Researcher: The target is a TusA family sulfurtransferase from Tahibacter, and the starting design is an antibody Fv, numbered sequentially along each chain.

Target: MSVRGEDYDILVDARGLVCPQPLRLLRGALRHAQPGATICLVADDPHALIDVTAHCQRVGHGLIGEETQGTALRLLIRKRSD

Starting design: VH: QVQLQESGPGLVKPSETLSLTCTVSGGSTSNYGWSWVRQPPGKGLEWIGYISDNRIRAYNPSLKSRLTISVDMSKSQFSLTLSSATAADTAVYYCAREDLESDPGPEDYWGQGTLVTVSS VL: DIVMTQSPLSLPVTPGEPASISCRSSQSVVDSEGLNYNAWYLQKPGQSPQLLIYLASKRESGVPDRFSGSGSGTDFTLKISRVEAEDVGVYYCMQNRYFPYTFGQGTRLEIK

A model of the two together, with the target as the first chain:
Amino acid sequence: MSVRGEDYDILVDARGLVCPQPLRLLRGALRHAQPGATICLVADDPHALIDVTAHCQRVGHGLIGEETQGTALRLLIRKRSD
Amino acid sequence: QVQLQESGPGLVKPSETLSLTCTVSGGSTSNYGWSWVRQPPGKGLEWIGYISDNRIRAYNPSLKSRLTISVDMSKSQFSLTLSSATAADTAVYYCAREDLESDPGPEDYWGQGTLVTVSS
Amino acid sequence: DIVMTQSPLSLPVTPGEPASISCRSSQSVVDSEGLNYNAWYLQKPGQSPQLLIYLASKRESGVPDRFSGSGSGTDFTLKISRVEAEDVGVYYCMQNRYFPYTFGQGTRLEIK
Repeated sequence: MSVRGEDYDILVDARGLVCPQPLRLLRGALRHAQPGATICLVADDPHALIDVTAHCQRVGHGLIGEETQGTALRLLIRKRSD
Repeated sequence: QVQLQESGPGLVKPSETLSLTCTVSGGSTSNYGWSWVRQPPGKGLEWIGYISDNRIRAYNPSLKSRLTISVDMSKSQFSLTLSSATAADTAVYYCAREDLESDPGPEDYWGQGTLVTVSS
Repeated sequence: DIVMTQSPLSLPVTPGEPASISCRSSQSVVDSEGLNYNAWYLQKPGQSPQLLIYLASKRESGVPDRFSGSGSGTDFTLKISRVEAEDVGVYYCMQNRYFPYTFGQGTRLEIK
């Protein structure tokens, strides 16, 4: 996924950060995201997938895509509709 | 005490890239977000986009496909590029600071603004 | 996008008298903690916008206490208790609950 031309509304670049910082950044972006908006999270820490998956299940957000590119993990999250 | 200064060419030809830099002085650059806002002459304000600590980027959907915002923390600068410029992009462009500690910190410090004209 | 609709768009006022500007958002700008993400800006002639009110009712540092904000949810009001000549300019309401942040059309305040 690239910044330009990708199907997401917000980019969260958490590369170089470790648990719990990637999830904290994602929550910050989710706070201002419209219902149904999409967020791309990029992270190096393998715990980010676990944390994000648990958070999405707990709150009701969709984890609608994931991809590994080199050492980076790219996650696509859709904020729940209210 | 904090000061923001926009700089860049005042005239841009149609189809070319509009490029601006905001230089931040007199204050810390950490724990703040940085926004671009524009105002066509005689018209209202339009939020362009936002970047926080080079981590979170959000762009106005109306401009997203042409827009890049970036930051150089070592120079206390953040930049705006808008590709494929048209006359509709003629506006005064402001950079502004958002306080990340005060959630939801609206833009509390603004630059003077710089007029960019897109014309042949 | 959230549309912010201001009324009136033109506001001639006699000095020393009160003024009131209303703003409605096309959807709620309240978060789960009850915070109202409405702000008000004044743009004086030839100047950059300056923040007056944030979180619907909090005055920015240095803003005179004749300015006050109120409202919740989708309906917000800026009041000036006694208009002074220096208050001339365009007032914008704004929401910063959801990206993209959006401004109202502006209300031009002028002295009669």

How does it sit?

Modeller: All structures and outcomes here are computed predictions, not measurements. Heavy-chain CDR-H2 lies along a target strand, with Arg55 and Arg57 making backbone hydrogen bonds to target Asp13 and Leu11, and Ile56 resting on target Val12. Light-chain CDR-L3 meets the target's helix end at His32 and the loop from Ala33 to Pro35. Light-chain Asp31 and Tyr37 engage target Arg31.

Researcher: Light-chain Tyr98 covers target His32 through Pro35. Light-chain Phe99 packs against target Ile10 and His32 and hydrogen-bonds through its backbone to His32 and Gln34. If we make Y98D+F99Y, do we lose affinity?

Modeller: Yes, predicted affinity falls sharply against the parent sequence, the best design so far. The mutant cannot be placed reliably. A short, charged aspartate probably cannot replace a ring's broad contact, though the added hydroxyl next door may also matter.

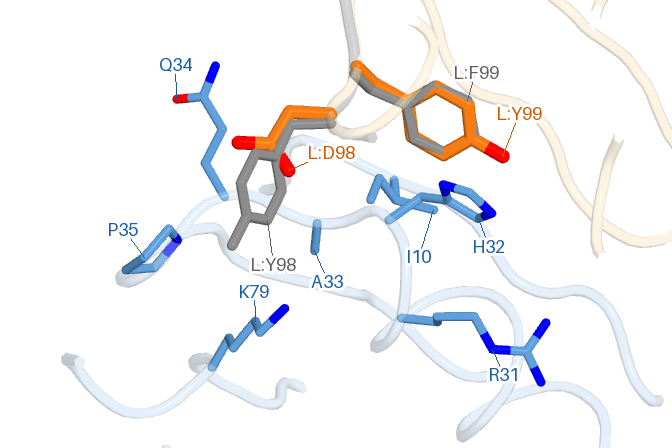
Light-chain Y98D+F99Y near target Ile10 and Arg31 to Pro35, with old side chains gray, new ones orange and target residues blue. The close-ups each come from a single predicted structure, whose polar contacts are dashed; only those that persist from model to model count as bonds in the text.

Researcher: Light-chain Y98V+P100E changes that same tyrosine and a proline that grazes target Gln34. Is it expected to keep, gain or lose binding?

Modeller: It is likely to lose binding. Valine still meets target His32, Ala33 and Gln34 but misses Pro35, and glutamate only grazes Gln34. Shorter reach may be the cost, or removing proline may loosen the loop.

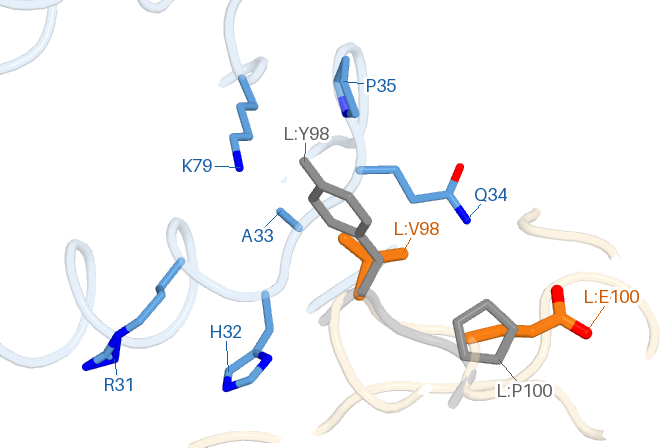
Light-chain Y98V+P100E beside target His32 to Pro35.

Researcher: Besides its strand pairing, heavy-chain Arg55 hydrogen-bonds to the backbone of target Asp13 and Arg15 and lies against Leu17. Might heavy-chain R55H + light-chain F99M, which also removes the ring on target Ile10 and His32, bind more poorly?

Modeller: Yes, much poorer binding is expected. Histidine keeps the Asp13 bonds and Leu17 contact and adds target Leu25, but loses Arg15. Methionine keeps the backbone bonds and Ile10 but stops packing on His32. Heavy-chain Ile56 also leaves target Val12. Both patches seem weakened, so neither mutation can be singled out.

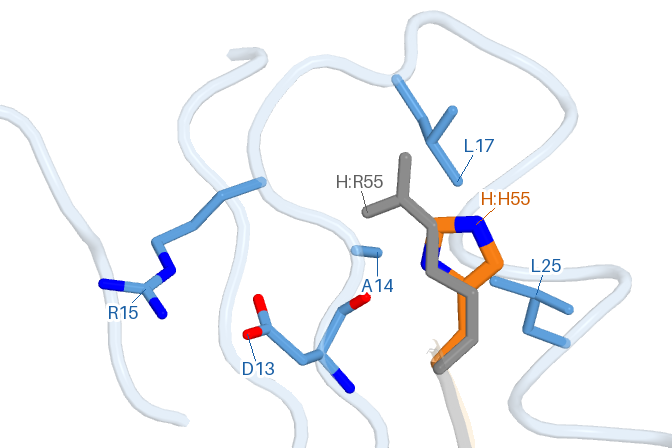
Heavy-chain R55H near target Asp13, Arg15, Leu17 and Leu25.

Researcher: Heavy-chain N54Q+R55T changes that arginine and an asparagine that brushes target Asp13. Is it fair to say it outperforms the parent sequence?

Modeller: No, it is predicted to underperform. Glutamine still only brushes Asp13. Threonine keeps the strand pairing and touches target Leu25, but loses the other hydrogen bonds and Leu17. Arginine's length and hydrogen-bond donors probably suit this stretch of exposed backbone.

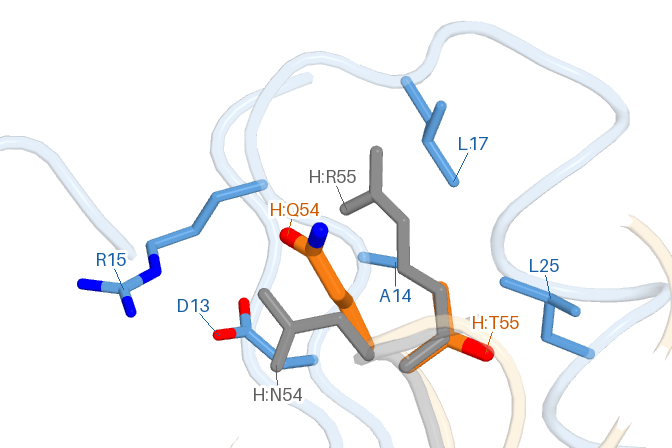
Heavy-chain N54Q+R55T near target Asp13, Arg15, Leu17 and Leu25.

Researcher: Light-chain Arg97 hydrogen-bonds to target Arg31 and His32, but sits near the like-charged target Lys79. Light-chain Tyr101 skims His32. How would you classify the effect of R97Y+Y101D on binding?

Modeller: Essentially unchanged in the prediction, so the parent sequence stays. The new tyrosine skims His32, aspartate makes no lasting contact, and light-chain Asn96 loses its His32 bond. Heavy-chain Tyr59 gains contacts with target Tyr8 and Asp9, and heavy-chain Lys64 packs against Tyr8. These gains and reduced repulsion may offset the losses.

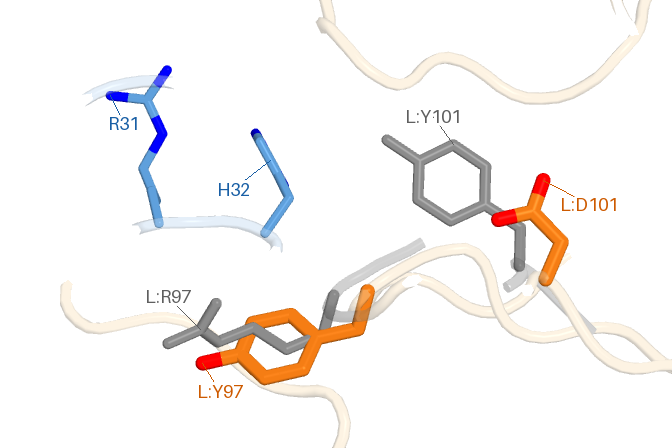
Light-chain R97Y+Y101D beside target Arg31 and His32.

Researcher: Heavy-chain Arg57 both pairs with and packs against target Leu11, while light-chain Tyr98 covers the target loop. Would heavy-chain R57A + light-chain Y98R help or hurt?

Modeller: It is predicted to hurt badly. Alanine keeps only the backbone pairing. The new arginine bonds to the backbone of target Arg31 and Ala33, but covers only Gln34 and approaches target Lys79. Heavy-chain Tyr59 gains a hydrogen bond, while heavy-chain Lys64 and light-chain Asn96 and Phe99 each lose one. Lost packing and charge repulsion are plausible causes.

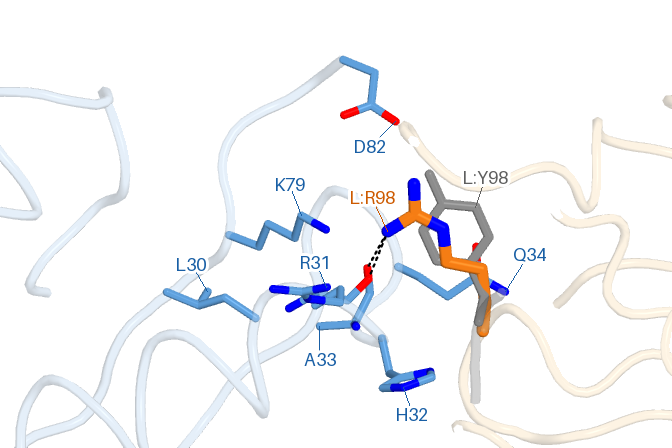
Light-chain Y98R near target Arg31 to Gln34 and Lys79.

Researcher: Heavy-chain Asp103 has no stable target contact, whereas light-chain Asp31 forms a salt bridge with target Arg31. Does heavy-chain D103N + light-chain D31N cost us affinity?

Modeller: Yes, modelled affinity falls. The salt bridge disappears, and heavy-chain Asn103 only grazes Arg31. Asparagine keeps aspartate's shape without its charge, which suggests this part of the target prefers acidic partners.

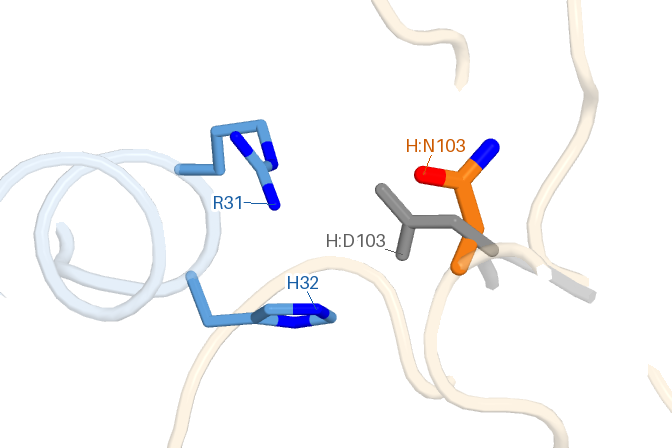
Heavy-chain D103N near target Arg31 and His32.

Researcher: Light-chain R97L+Y98E replaces the arginine bonded to target Arg31 and His32 and the tyrosine over the target loop. Should it keep, gain or lose binding?

Modeller: It is likely to lose a great deal, and no dependable bound arrangement emerges. Leucine's side chain cannot hydrogen-bond, and glutamate lacks a flat packing face. An earlier mutant tolerates losing Arg97, so I suspect the missing tyrosine more.

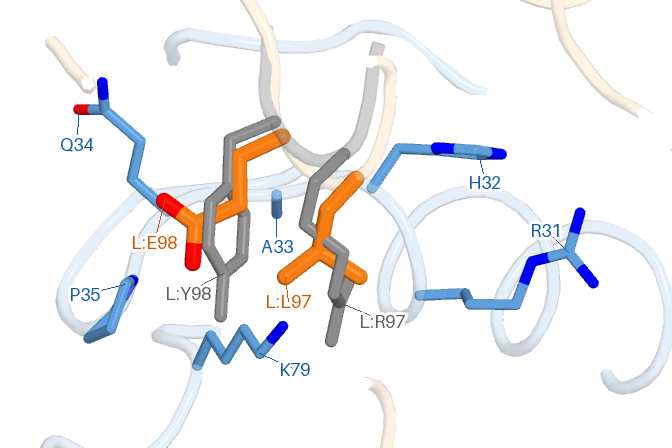
Light-chain R97L+Y98E near target Arg31 to Pro35 and Lys79.

Researcher: Heavy-chain Arg55 reaches target Asp13, Arg15 and Leu17, while heavy-chain Ala58 lightly touches target Asp9 and Ile10. Might R55N+A58I bind more poorly?

Modeller: Yes, far poorer binding is expected, with no trustworthy placement on the target. Asparagine may be too short to do arginine's job, and branched isoleucine may crowd the strand, but there are no contacts to check this against.

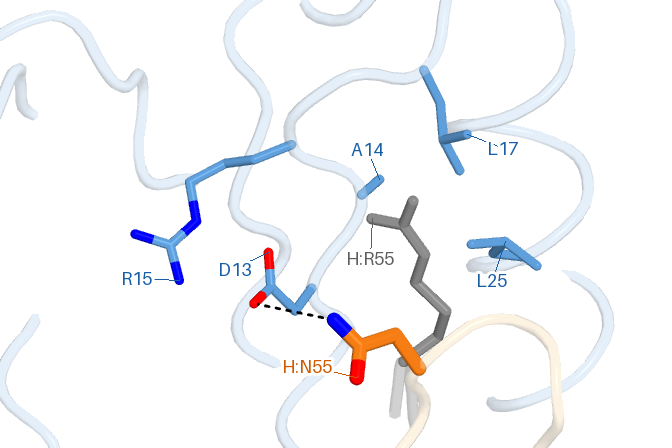
Heavy-chain R55N near target Asp13, Arg15 and Leu17.

Researcher: Heavy-chain Pro104 skims target Arg31 and His32, and light-chain Tyr98 spans His32 to Pro35. Does heavy-chain P104R + light-chain Y98H outperform the parent sequence?

Modeller: No, it underperforms in the prediction. Arginine finds no steady partner. Histidine hydrogen-bonds to the backbone of target His32 and Ala33 and packs on Ala33 and Gln34, but misses Pro35. Light-chain Tyr101 gains a bond to His32. The extra bonds may not repay the smaller ring, and positive charge near Arg31 may also hurt.

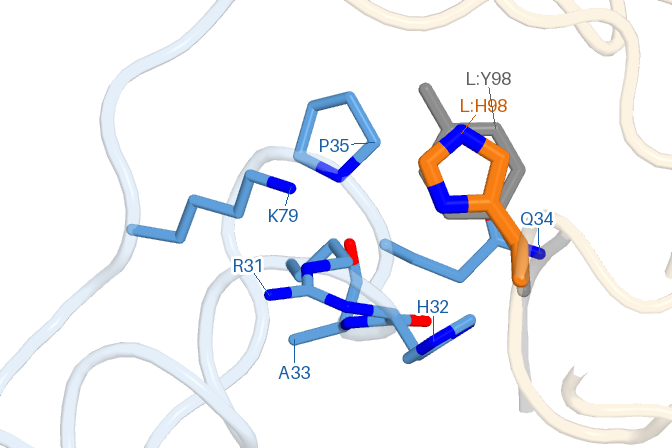
Light-chain Y98H beside target His32 to Pro35.

Researcher: Heavy-chain P104D + light-chain Y101W changes that proline and the tyrosine skimming target His32. Is binding increased, decreased or unchanged?

Modeller: Predicted binding is increased, and this mutant becomes the parent sequence. Neither new residue holds a steady contact in this model, so contacts do not explain the gain. Aspartate could complement target Arg31, and tryptophan offers a broader ring near His32.

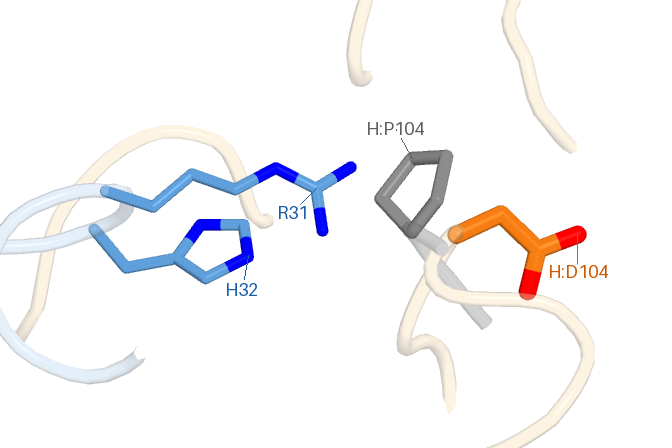
Heavy-chain P104D near target Arg31 and His32.

Researcher: Heavy-chain Arg57 still pairs with and packs against target Leu11, and light-chain Ser32 has no stable contact. Would heavy-chain R57T + light-chain S32D help or hurt?

Modeller: It is predicted to help, and both mutations carry forward. Threonine keeps the backbone bond without the packing, and aspartate just reaches target Arg80. Threonine generally favors strands, and both mutations make the binder more negative; either effect could contribute.

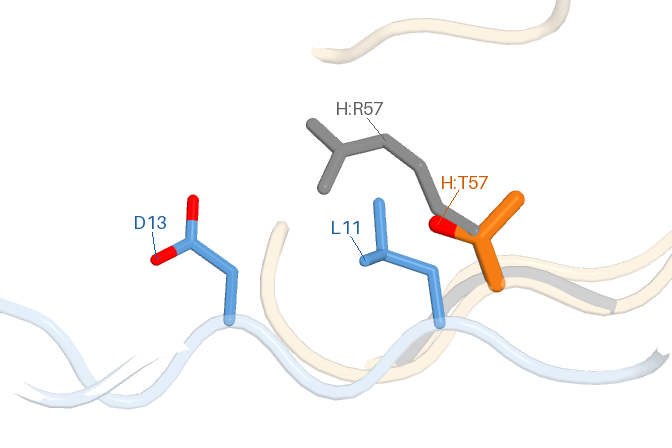
Heavy-chain R57T beside target Leu11 and Asp13.

Researcher: Heavy-chain Ile56 now packs against target Val12, Leu25 and Ala29. Light-chain Tyr37 hydrogen-bonds to target Arg31 and packs against His32. With heavy-chain I56Y + light-chain Y37E, do we lose affinity?

Modeller: Yes, computed affinity falls steeply. The new tyrosine keeps Val12 and Ala29 but trades Leu25 for target Gly28. Glutamate forms a salt bridge with Arg31 but gives up His32. A bulky ring may fit poorly between strand and helix, and the salt bridge apparently cannot rescue the pair.

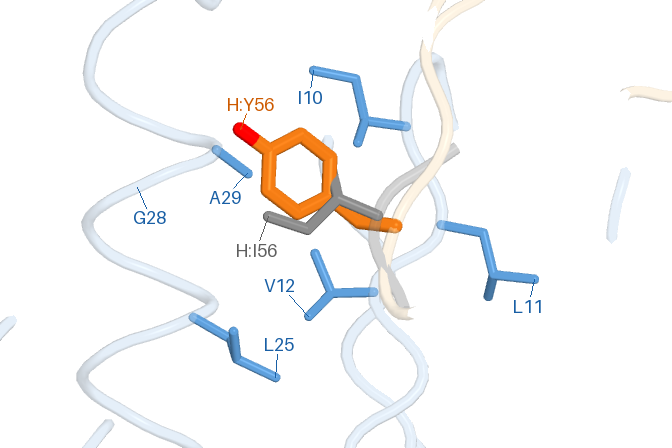
Heavy-chain I56Y among target Val12, Leu25, Gly28 and Ala29.

Researcher: Neither heavy-chain Gly33 nor Leu100 has a lasting target contact. Is G33S+L100E expected to keep, gain or lose binding?

Modeller: It is likely to gain binding, and becomes the parent sequence. Neither new residue contacts the target steadily, so the reason is unclear. Serine might stiffen its loop, or glutamate might add longer-range attraction.

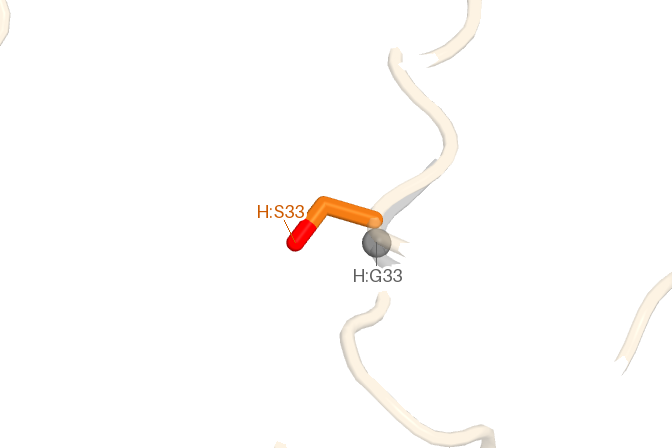
Heavy-chain G33S, with no target residue close enough to be drawn.

Researcher: Heavy-chain Ile56 here rests on target Val12 and Ala29, and heavy-chain Ala58 brushes target Asp9 and Ile10. Might I56V+A58Y bind more poorly?

Modeller: Yes, poorer binding is expected. Tyrosine packs against Asp9 and Ile10, but valine, one carbon shorter than isoleucine, loses Ala29. The lost link to the helix may outweigh the new packing, or the tyrosine may itself crowd the strand.

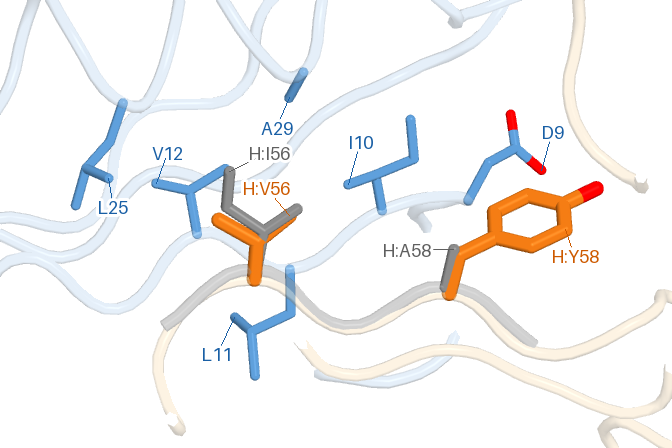
Heavy-chain I56V+A58Y near target Asp9, Ile10, Val12 and Ala29.

Researcher: Heavy-chain Asp103 now grazes target Arg31, and light-chain Trp101 packs against target His32. Does heavy-chain D103Y + light-chain W101L outperform the parent sequence?

Modeller: No, it is predicted to underperform. Neither replacement keeps a steady contact. Removing an acid near Arg31 and a ring against His32 could each contribute.

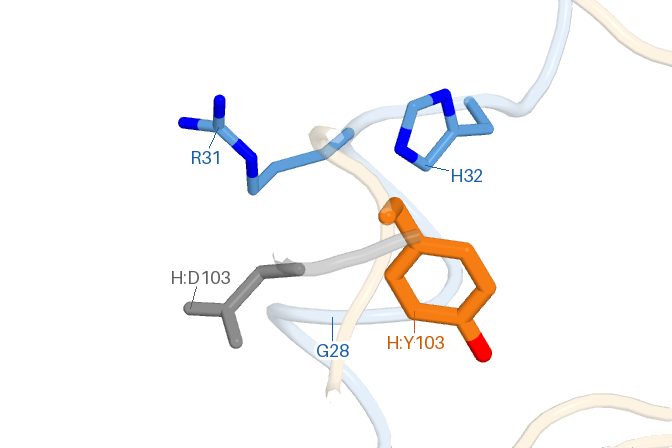
Heavy-chain D103Y near target Gly28, Arg31 and His32.

Researcher: Which design is best overall?

Modeller: The one carrying heavy-chain G33S+R57T+L100E+P104D and light-chain S32D+Y101W, predicted to bind far better than the start.

Final design: VH: QVQLQESGPGLVKPSETLSLTCTVSGGSTSNYSWSWVRQPPGKGLEWIGYISDNRITAYNPSLKSRLTISVDMSKSQFSLTLSSATAADTAVYYCAREDEESDDGPEDYWGQGTLVTVSS VL: DIVMTQSPLSLPVTPGEPASISCRSSQSVVDDEGLNYNAWYLQKPGQSPQLLIYLASKRESGVPDRFSGSGSGTDFTLKISRVEAEDVGVYYCMQNRYFPWTFGQGTRLEIK

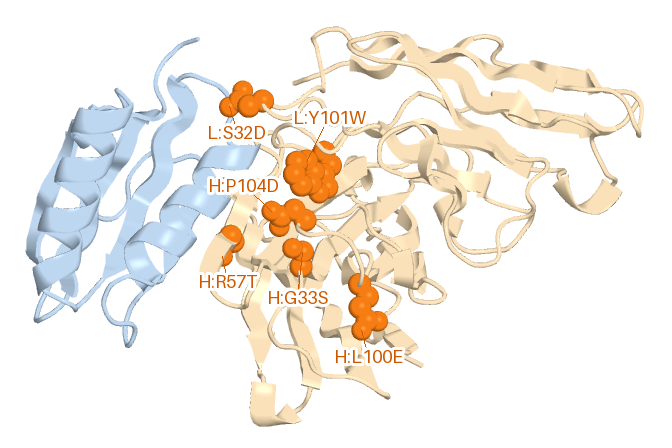
The final complex, with the target pale blue, the binder pale orange and side chains that differ from the start as orange spheres.

Researcher: What does this target want from a binder?

Modeller: The predictions favor holding two patches, although paired mutations leave individual contributions uncertain. Along the target strand, they favor backbone pairing with Leu11 and Asp13, a long hydrogen-bond donor at heavy-chain Arg55 reaching target Arg15, and a medium-sized aliphatic side chain at heavy-chain Ile56 spanning target Val12 and Ala29. Threonine suffices at heavy-chain position 57.

At the helix end, they favor rings and acids. In the confidently modelled final interface, light-chain Tyr37, Phe99 and Trp101 surround target His32, and light-chain Tyr98 covers target Ala33 to Pro35. CDR-L3 also supplies backbone hydrogen bonds. Heavy-chain Asp104 now makes the salt bridge to target Arg31, in place of light-chain Asp31.

The predictions argue against shortening heavy-chain Arg55, resizing heavy-chain Ile56, removing acids near target Arg31, or trading those light-chain rings for smaller or charged side chains, even when a new hydrogen bond or salt bridge results.